Target, a eukaryotic serine/threonine-protein phosphatase: MSDLDRQIEQLKKCEPLKESEVKALCLKAMEILVEESNVQRVDAPVTICGDIHGQFYDMKELFKVGGDCPKTNYLFLGDFVDRGFYSVETFLLLLALKVRYPDRITLIRGNHESRQITQVYGFYDECLRKYGSVNVWRYCTDIFDYLSF

Starting minibinder: RRQLLASPLSEKELELIEKIAEALGLDAEDFKRNLRKAAASHSDASANVKNKNGDPVKQLVFFPSDGDHPRFITFTFKINGEEFRIVKRRR

Co-folded model of the target and the binder:
Amino acid sequence: MSDLDRQIEQLKKCEPLKESEVKALCLKAMEILVEESNVQRVDAPVTICGDIHGQFYDMKELFKVGGDCPKTNYLFLGDFVDRGFYSVETFLLLLALKVRYPDRITLIRGNHESRQITQVYGFYDECLRKYGSVNVWRYCTDIFDYLSF
Amino acid sequence: RRQLLASPLSEKELELIEKIAEALGLDAEDFKRNLRKAAASHSDASANVKNKNGDPVKQLVFFPSDGDHPRFITFTFKINGEEFRIVKRRR
């Protein structure tokens, strides 16, 4: 069992990763995203998903409706974080699935994937509450800069 | 059983449709116009869709949502024979 597969199963239970694991996951994701073109072909069949805003259990149900990753392709149009109570688990599961199945998932940056917005609408406070420092928020918001519009 | 697109589109629905058009390289106003026409037909509808440069692409075929899931509304369409499904939270 790879660490990534264990982390995905942990995140599916809405259990956050340790801070060190988040750092490692974000570094791996950055390696993938840096090499991806700003213009991406999205292979069909594909399930296109709108905002989630930290609604982790809606996202789990969405995967049941849209089909299992990696059996179907997914395009997420951003707005993963803020407002809901599980923005950390939501974003980290999506990021872990992106690292695991990079050709099956496309993550697009919404207006909520920003340092400024997340300080106002909940994600910053959630990271600070769940981890006790700003480090996870910093790792995640650094990833936002590499997502395509 | 009526689709959400057969009624006036909310601001959030329009924003989602614009994001989809951008992600697929389509002209957003043309895409919205053709989705509205397809929704009004109450059945399969096809329309020509333009990319961002104004060049026509193959027909958009829009299928009515089955609409029964308690938390999600789904819309299915095809561009150039390729199937796309939008899953939107009802709330």
């Amino acid at each position: 069992m790879s660490d990534l597969d264990r982390q995905i199963e942990q995140l599916k239970k809405c259990e956050p990763l340790k801070e060190s694991e988040v750092k490692a996951l974000c570094l791996k994701a950055m390696e993938i995203l840096v090499e991806e073109s700003n213009v991406q072909r999205v292979d069909a069949p594909v399930t296109i998903c709108g905002d989630i805003h930290g609604q982790f259990y809606d996202m789990k149900e969405l995967f049941k409706v849209g089909g299992d990753c990696p059996k179907t392709n997914y395009l997420f149009l951003g707005d993963f974080v803020d407002r809901g109570f599980y923005s950390v688990e939501t974003f980290l599961l999506l990021l872990a699935l992106k690292v695991r199945y990079p050709d099956r998932i496309t993550l697009i940056r919404g207006n909520h994937e920003s340092r400024q917005i997340t300080q106002v609408y909940g994600f910053y406070d959630e990271c600070l509450r769940k981890y006790g420092s700003v480090n996870v928020w910093r790792y995640c918001t650094d990833i936002f800069d590499y997502l395509s519009f | 059983r009526r689709q959400l697109l057969a009624s006036p589109l909310s601001e959030k629905e329009l924003e989602l449709i614009e994001k989809i058009a951008e992600a697929l390289g389509l002209d957003a106003e043309d895409f919205k116009r053709n989705l509205r026409k397809a929704a009004a037909s109450h059945s399969d509808a096809s329309a020509n869709v333009k990319n961002k440069n104004g060049d026509p692409v193959k027909q958009l075929v829009f299928f009515p949502s089955d609409g029964d899931h308690p938390r999600f509304i789904t819309f299915t369409f095809k561009i150039n024979g390729e199937e796309f499904r939008i899953v939107k939270r009802r709330r």

All structures and changes in binding described here were computed, and none was measured.

## Round 1: Ser10

The mutation p.Ser10Thr left predicted binding essentially unchanged. Neither side chain made lasting contact with the target from this binder loop, so the added methyl group had no obvious partner. Binder Leu16 picked up packing against target Leu77, without apparent benefit. The starting design remained the parent sequence.

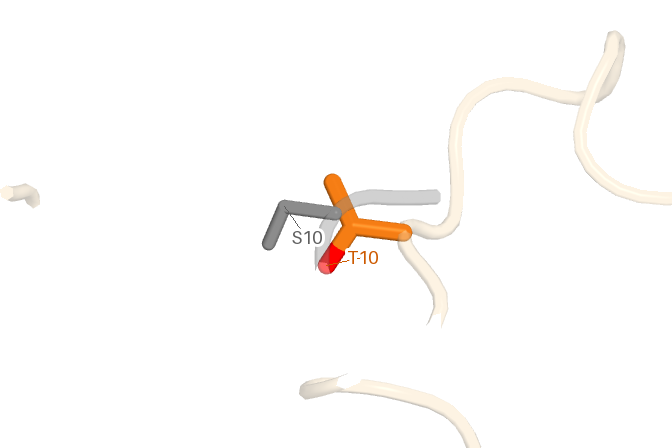
Close-up of p.Ser10Thr, with the old side chain gray and the new one orange; target residues, blue in these views, are too distant to appear here. Only one of the repeated predictions is pictured each time, with dashes for its possible hydrogen bonds; a bond that most other predictions lack is treated as absent in the text.

## Round 2: Val87

The calculation disfavored p.Val87Ser, and it was discarded. In the binder's fourth strand, Val87 had packed against target Thr47, Leu62 and Val65 while its backbone hydrogen-bonded to Ile48. The serine variant could not be placed reliably on the target, so its contacts were unknown. A small polar side chain was probably a poor match for this largely nonpolar patch.

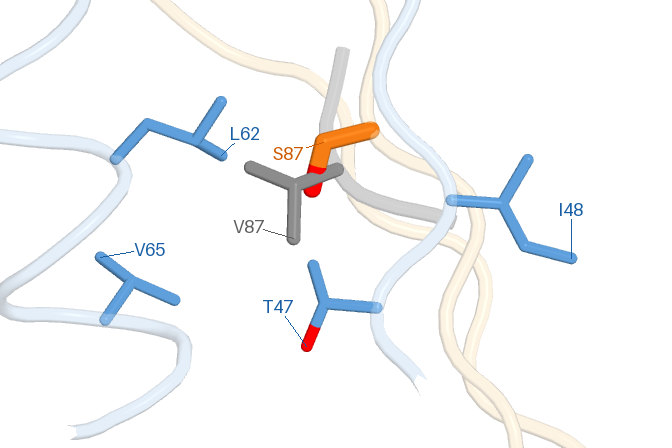
p.Val87Ser beside target Thr47, Ile48, Leu62 and Val65.

## Round 3: Phe84

With p.Phe84Tyr, the modelled interface improved. Phe84, also in the fourth strand, had rested on target Val46 and Ile48. Tyrosine kept that packing and reached Ala44 as well, while binder Leu16 gained contact with target Leu77. The new hydroxyl had no identified hydrogen-bond partner, so broader coverage of the target surface was the likelier explanation. Tyr84 entered the parent sequence.

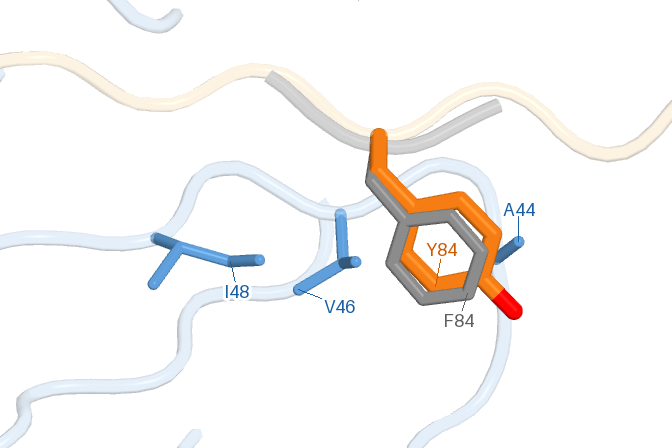
p.Phe84Tyr beside target Ala44, Val46 and Ile48.

## Round 4: Arg85

The mutation p.Arg85Gln was predicted to destabilize the complex. Both residues paired the binder's fourth strand with the target through backbone hydrogen bonds to Val46 and Ile48. Only arginine also bonded to the backbone of target Val65, in a neighboring helix. Glutamine, shorter and uncharged, probably could not bridge strand and helix in the same way. Arg85 stayed.

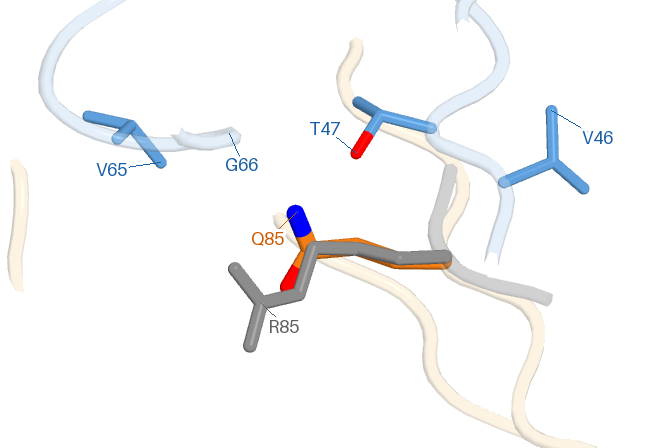
p.Arg85Gln with target Val46, Thr47, Val65 and Gly66.

## Round 5: His69

Introducing p.His69Thr was expected to hurt binding. From a binder loop, the histidine ring had lain against Glu61 and Val65 on the target helix, whereas threonine only grazed them. The smaller side chain seemed to lack the reach and flat surface needed to cover this spot. The parent sequence kept His69.

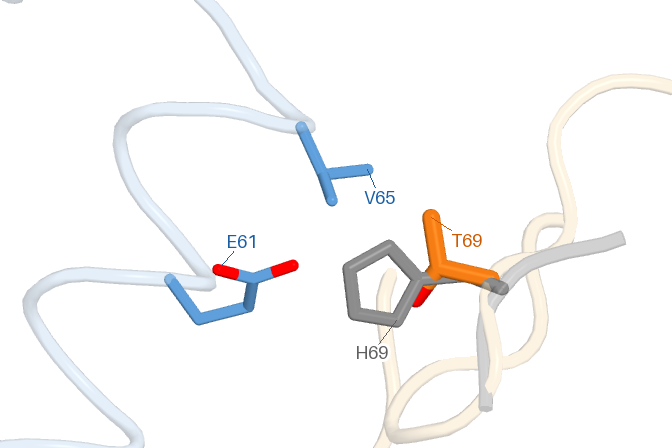
p.His69Thr facing target Glu61 and Val65.

## Round 6: Val87

The mutation p.Val87Ile was predicted to stabilize the complex greatly. In the current parent sequence, Val87 packed on target Thr47 and Val65. Isoleucine retained both, kept the backbone hydrogen bond to Ile48, and also engaged Leu62. Like valine, it is β-branched and well suited to a strand, but its extra carbon probably filled the space between the target's strand and helix more completely. Ile87 was carried forward.

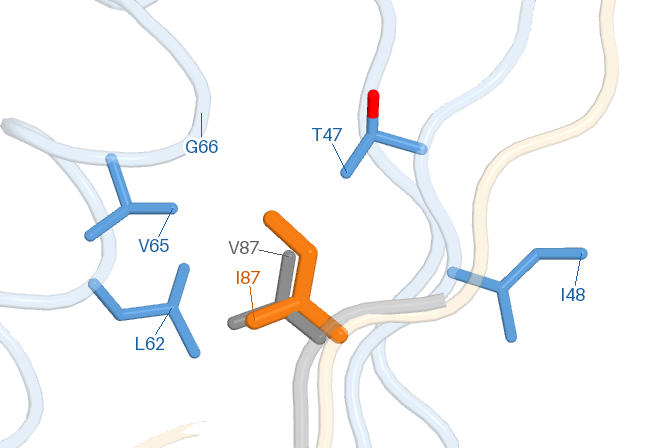
p.Val87Ile among target Thr47, Ile48, Leu62, Val65 and Gly66.

## Round 7: Glu83

After p.Glu83Gln, the modelled interface deteriorated sharply. Either residue, in the binder's fourth strand, formed the same backbone hydrogen bond with target Val46, so the contacts did not explain the result. Removing the negative charge might have affected longer-range electrostatics or the binder's own structure, but this was conjecture. Glu83 was retained.

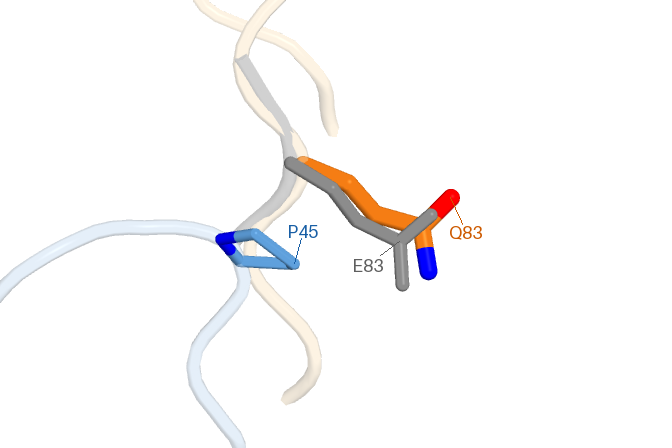
p.Glu83Gln near target Pro45.

## Round 8: Leu16

The calculation strongly disfavored p.Leu16Lys. From the binder's second helix, Leu16 had packed on a hydrophobic cluster of target Val42, Ile48, Leu75 and Leu77. Lysine kept only Leu77 from that group, instead touching Ile108 and hydrogen-bonding to the backbone of Arg109.

Nearby contacts shifted too: binder Ile20 traded target Val42 for Ile48, while binder Lys12 and Arg85 lost their packing on target Leu77 and Thr47, respectively. Burying a charge among nonpolar groups is costly, and the interface probably rearranged to avoid it. Leu16 stayed.

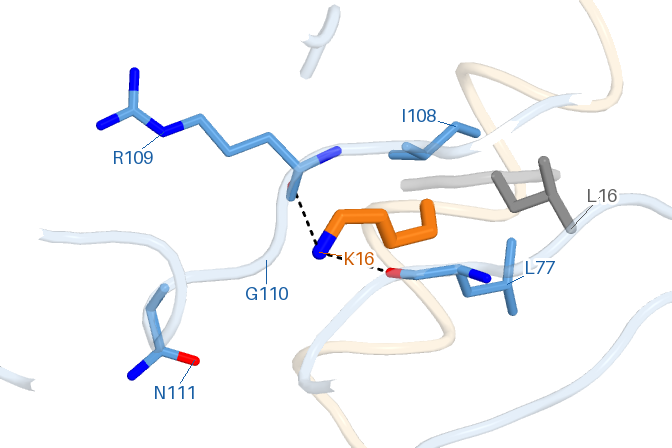
p.Leu16Lys, with the old binder overlaid on the new pose, near target Leu77, Ile108, Arg109, Gly110 and Asn111.

## Round 9: Ile87

A large destabilization was predicted for p.Ile87Ala, which was rejected. Alanine preserved the backbone hydrogen bond to target Ile48 but gave up the packing on Thr47, Leu62 and Val65. Despite some new contacts elsewhere, binder Lys12 also lost target Leu77, and binder Leu16 lost target Ile48 and Leu75. Taken with serine, valine and isoleucine, this result suggested that position 87 needed nonpolar bulk in addition to strand pairing.

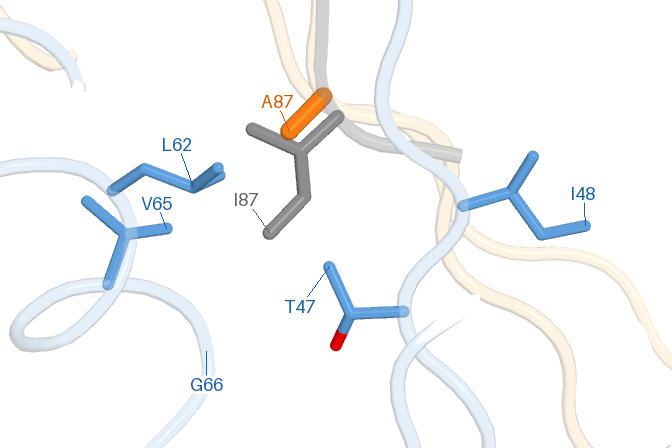
p.Ile87Ala among target Thr47, Ile48, Leu62, Val65 and Gly66.

## Round 10: Arg89

The mutation p.Arg89Trp was expected to hurt binding severely. At the end of the binder's fourth strand, Arg89 had formed salt bridges with target Asp51 and Asp58 and a hydrogen bond to the Asp51 backbone. Tryptophan retained only the packing against Asp58. Contacts along the binder's second helix also shifted, much as in round 9. A neutral aromatic ring apparently could not replace a positive charge at this acidic site, and Arg89 was kept.

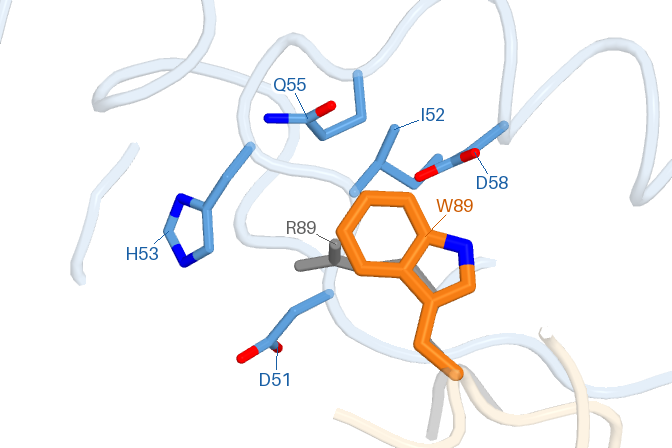
p.Arg89Trp with target Asp51, Ile52, His53, Gln55 and Asp58.

## Round 11: Phe72

The calculation neither favored nor disfavored p.Phe72Ile. Phe72, in the binder's third strand, had covered Asp58, Glu61 and Leu62 of the target helix. Isoleucine covered Glu61, Leu62 and Val65 instead. This roughly even exchange suggested that hydrophobic coverage mattered more here than an aromatic ring. The parent sequence was unchanged.

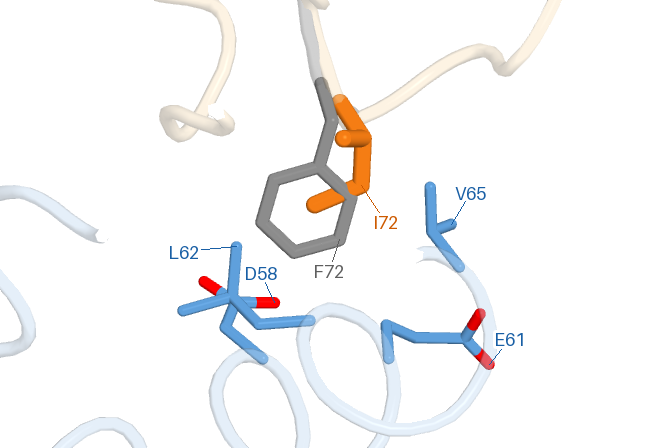
p.Phe72Ile against target Asp58, Glu61, Leu62 and Val65.

## Round 12: Ala23

The mutation p.Ala23Gln was expected to help binding. Alanine, in the binder's second helix, had made no persistent contact with the target. Glutamine reached a target loop, packing on Arg41 and Val42 and hydrogen-bonding to the Val42 backbone. Its length and terminal amide probably allowed it to extend the interface to a polar group that alanine could not use. Gln23 joined the parent sequence.

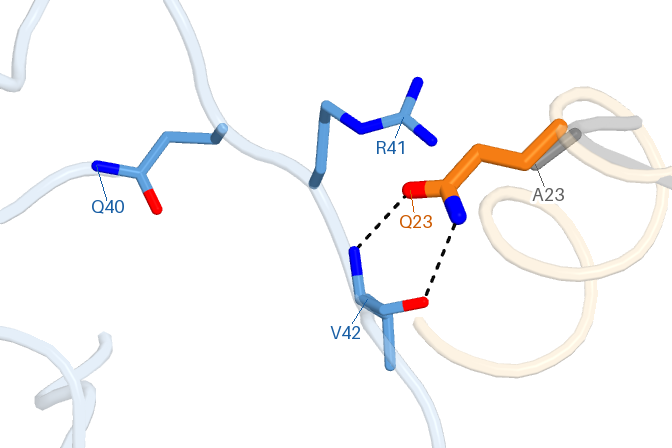
p.Ala23Gln beside target Gln40, Arg41 and Val42.

## Round 13: Lys88

The modelled interface deteriorated with p.Lys88Gln. Lys88, in the fourth strand, had no stable target contact, and glutamine merely brushed target Gly50 and Asp51. Binder Ile20, Gln23 and Phe72 gained packing, while binder Lys12 and Leu16 lost some. Lysine might have offered a long-range attraction to target Asp51, but the local contacts gave no clear explanation. Lys88 remained.

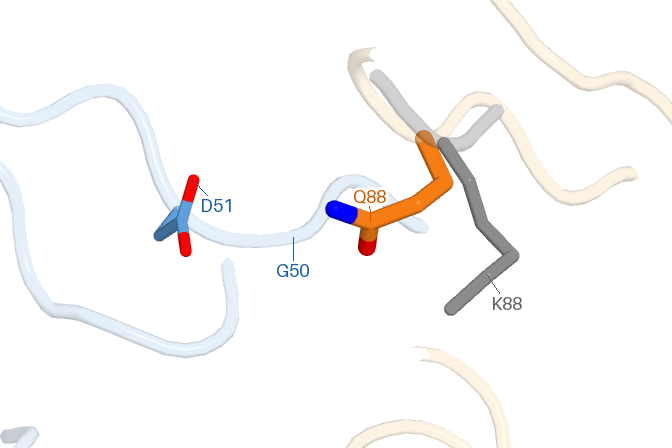
p.Lys88Gln near target Gly50 and Asp51.

## Round 14: Lys19

Predicted binding was about the same after p.Lys19Arg. From the second helix, lysine had only skimmed target Gln40, Val42 and Phe149. Arginine packed on Val39 and hydrogen-bonded to the backbones of Gln40 and Phe149, and binder Leu16 gained target Val42. The extra contacts brought no clear benefit, perhaps because ordering a flexible side chain and stripping away its water offset them. The mutation was not adopted.

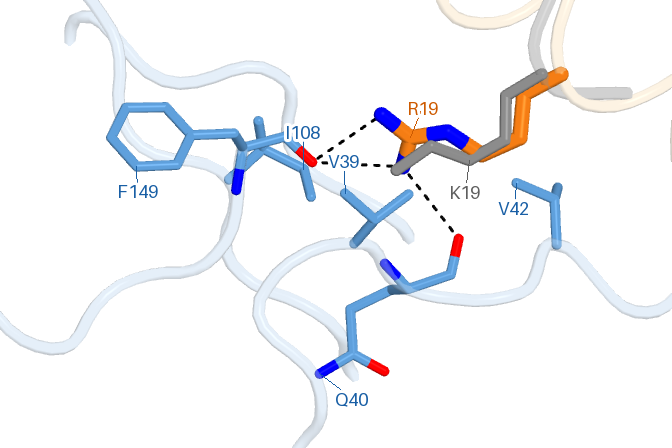
p.Lys19Arg with target Val39, Gln40, Val42, Ile108 and Phe149.

## Round 15: Gln23

The mutation p.Gln23Asn was predicted to destabilize the complex substantially. Asparagine made only glancing contact with target Arg41 and Val42 and lost glutamine's hydrogen bond to the Val42 backbone. The two residues carry the same amide, but asparagine is shorter by a methylene group. Together with alanine, it pointed to reach as the requirement at this position. Gln23 was retained.

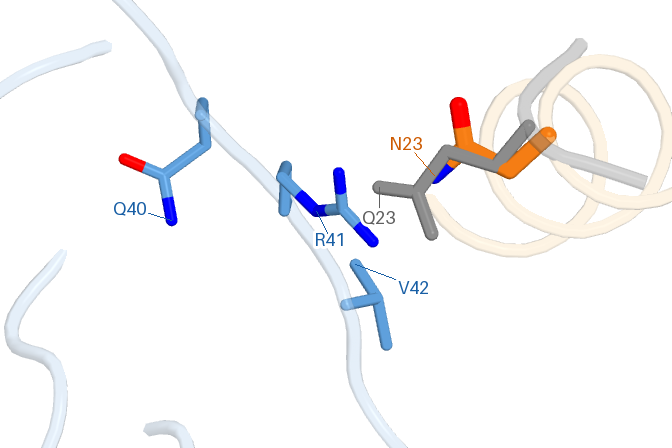
p.Gln23Asn beside target Gln40, Arg41 and Val42.

## Round 16: Leu16

With p.Leu16Ile, the modelled interface held steady. Isoleucine kept leucine's packing on target Leu75 and Leu77 but lost Ile48, while binder Ile87 gained a backbone hydrogen bond to target Gly50. Set against the lysine of round 8, this suggested that nonpolar character mattered more at position 16 than exact branching. The parent sequence kept leucine.

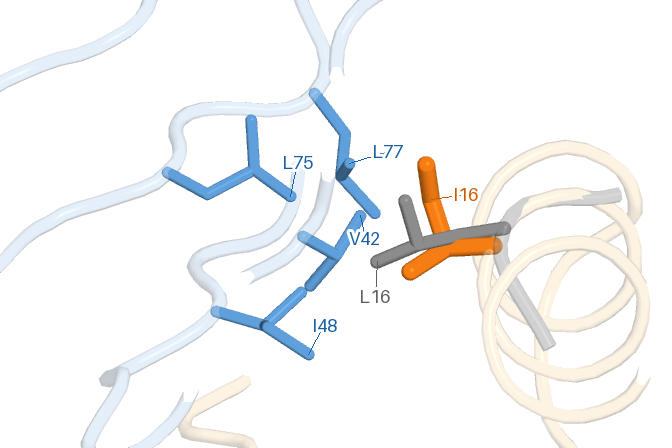
p.Leu16Ile facing target Val42, Ile48, Leu75 and Leu77.

## Round 17: Leu24

The calculation was largely indifferent to p.Leu24Gln. Although next to Gln23 in the binder's second helix, neither residue at position 24 engaged the target consistently. The salt bridge between binder Arg89 and target Asp51 disappeared without an evident penalty, a caution against relying on any single modelled contact. Leu24 stayed.

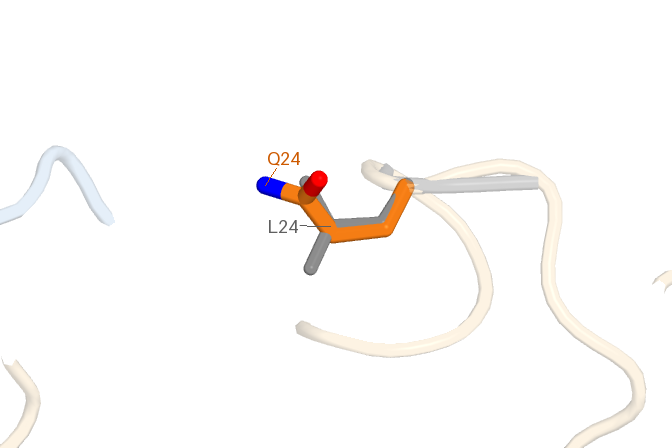
p.Leu24Gln, with no target residue close enough to be shown.

## Round 18: Ala45

No appreciable change in binding was predicted for p.Ala45Thr. This position lay in the binder's first strand, where neither alanine nor threonine had a regular partner on the target. The added bulk and hydroxyl presumably had little to act on, and the parent sequence stood.

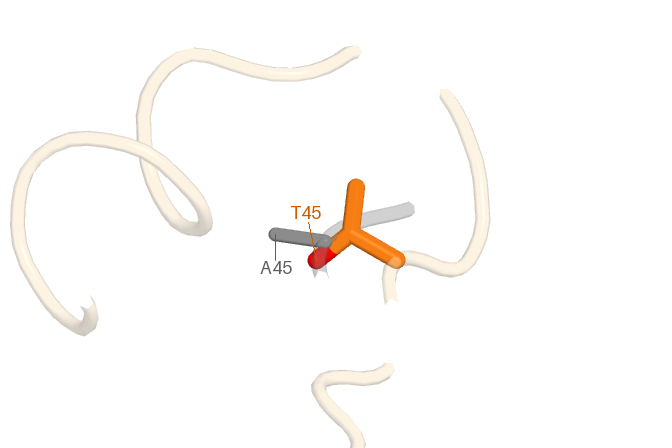
p.Ala45Thr, with no target residue near enough to be drawn.

## The final design and the target's preferences

The best design was the parent sequence from round 12, carrying p.Ala23Gln + p.Phe84Tyr + p.Val87Ile. Its interface was modelled with confidence, and the calculation favored it strongly over the starting design.

Final minibinder: RRQLLASPLSEKELELIEKIAEQLGLDAEDFKRNLRKAAASHSDASANVKNKNGDPVKQLVFFPSDGDHPRFITFTFKINGEEYRIIKRRR

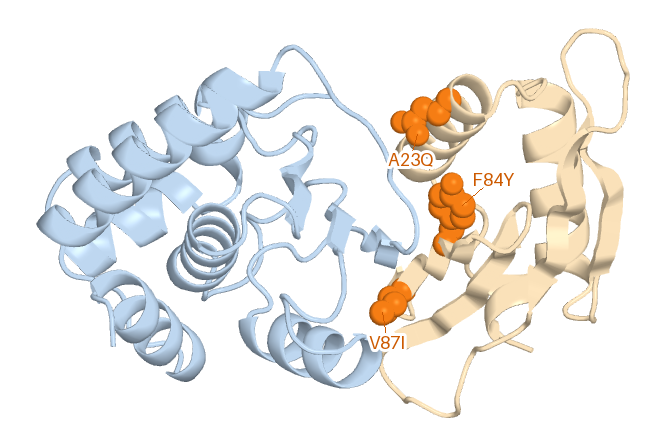
The whole final complex, with the target pale blue, the binder pale orange and the side chains that differ from the start as orange spheres.

The predictions favored an interface built around the binder's fourth strand, paired through its backbone with target Val46 and Ile48. Along that strand, they preferred isoleucine at position 87 against target Thr47 and Leu62, and tyrosine at 84 over target Ala44 and Val46. Arginine was preferred at 85, reaching the target helix backbone, and at 89, facing target Asp51 and Asp58.

On either side of the strand, the calculation favored covering the target helix with His69 and a hydrophobic residue at 72, and meeting target Leu75 and Leu77 with leucine or isoleucine at 16. Binder position 23 called for a polar side chain long enough to reach the target's Val42 backbone, as glutamine did. The mutations tried at binder positions 10, 19, 24 and 45 made little predicted difference.

The predictions argued against small residues at 87, a charge at 16, shorter side chains at 23, 69 or 85, and an aromatic replacement for Arg89. They also favored keeping binder Glu83 and Lys88, even though direct contacts did not reveal why.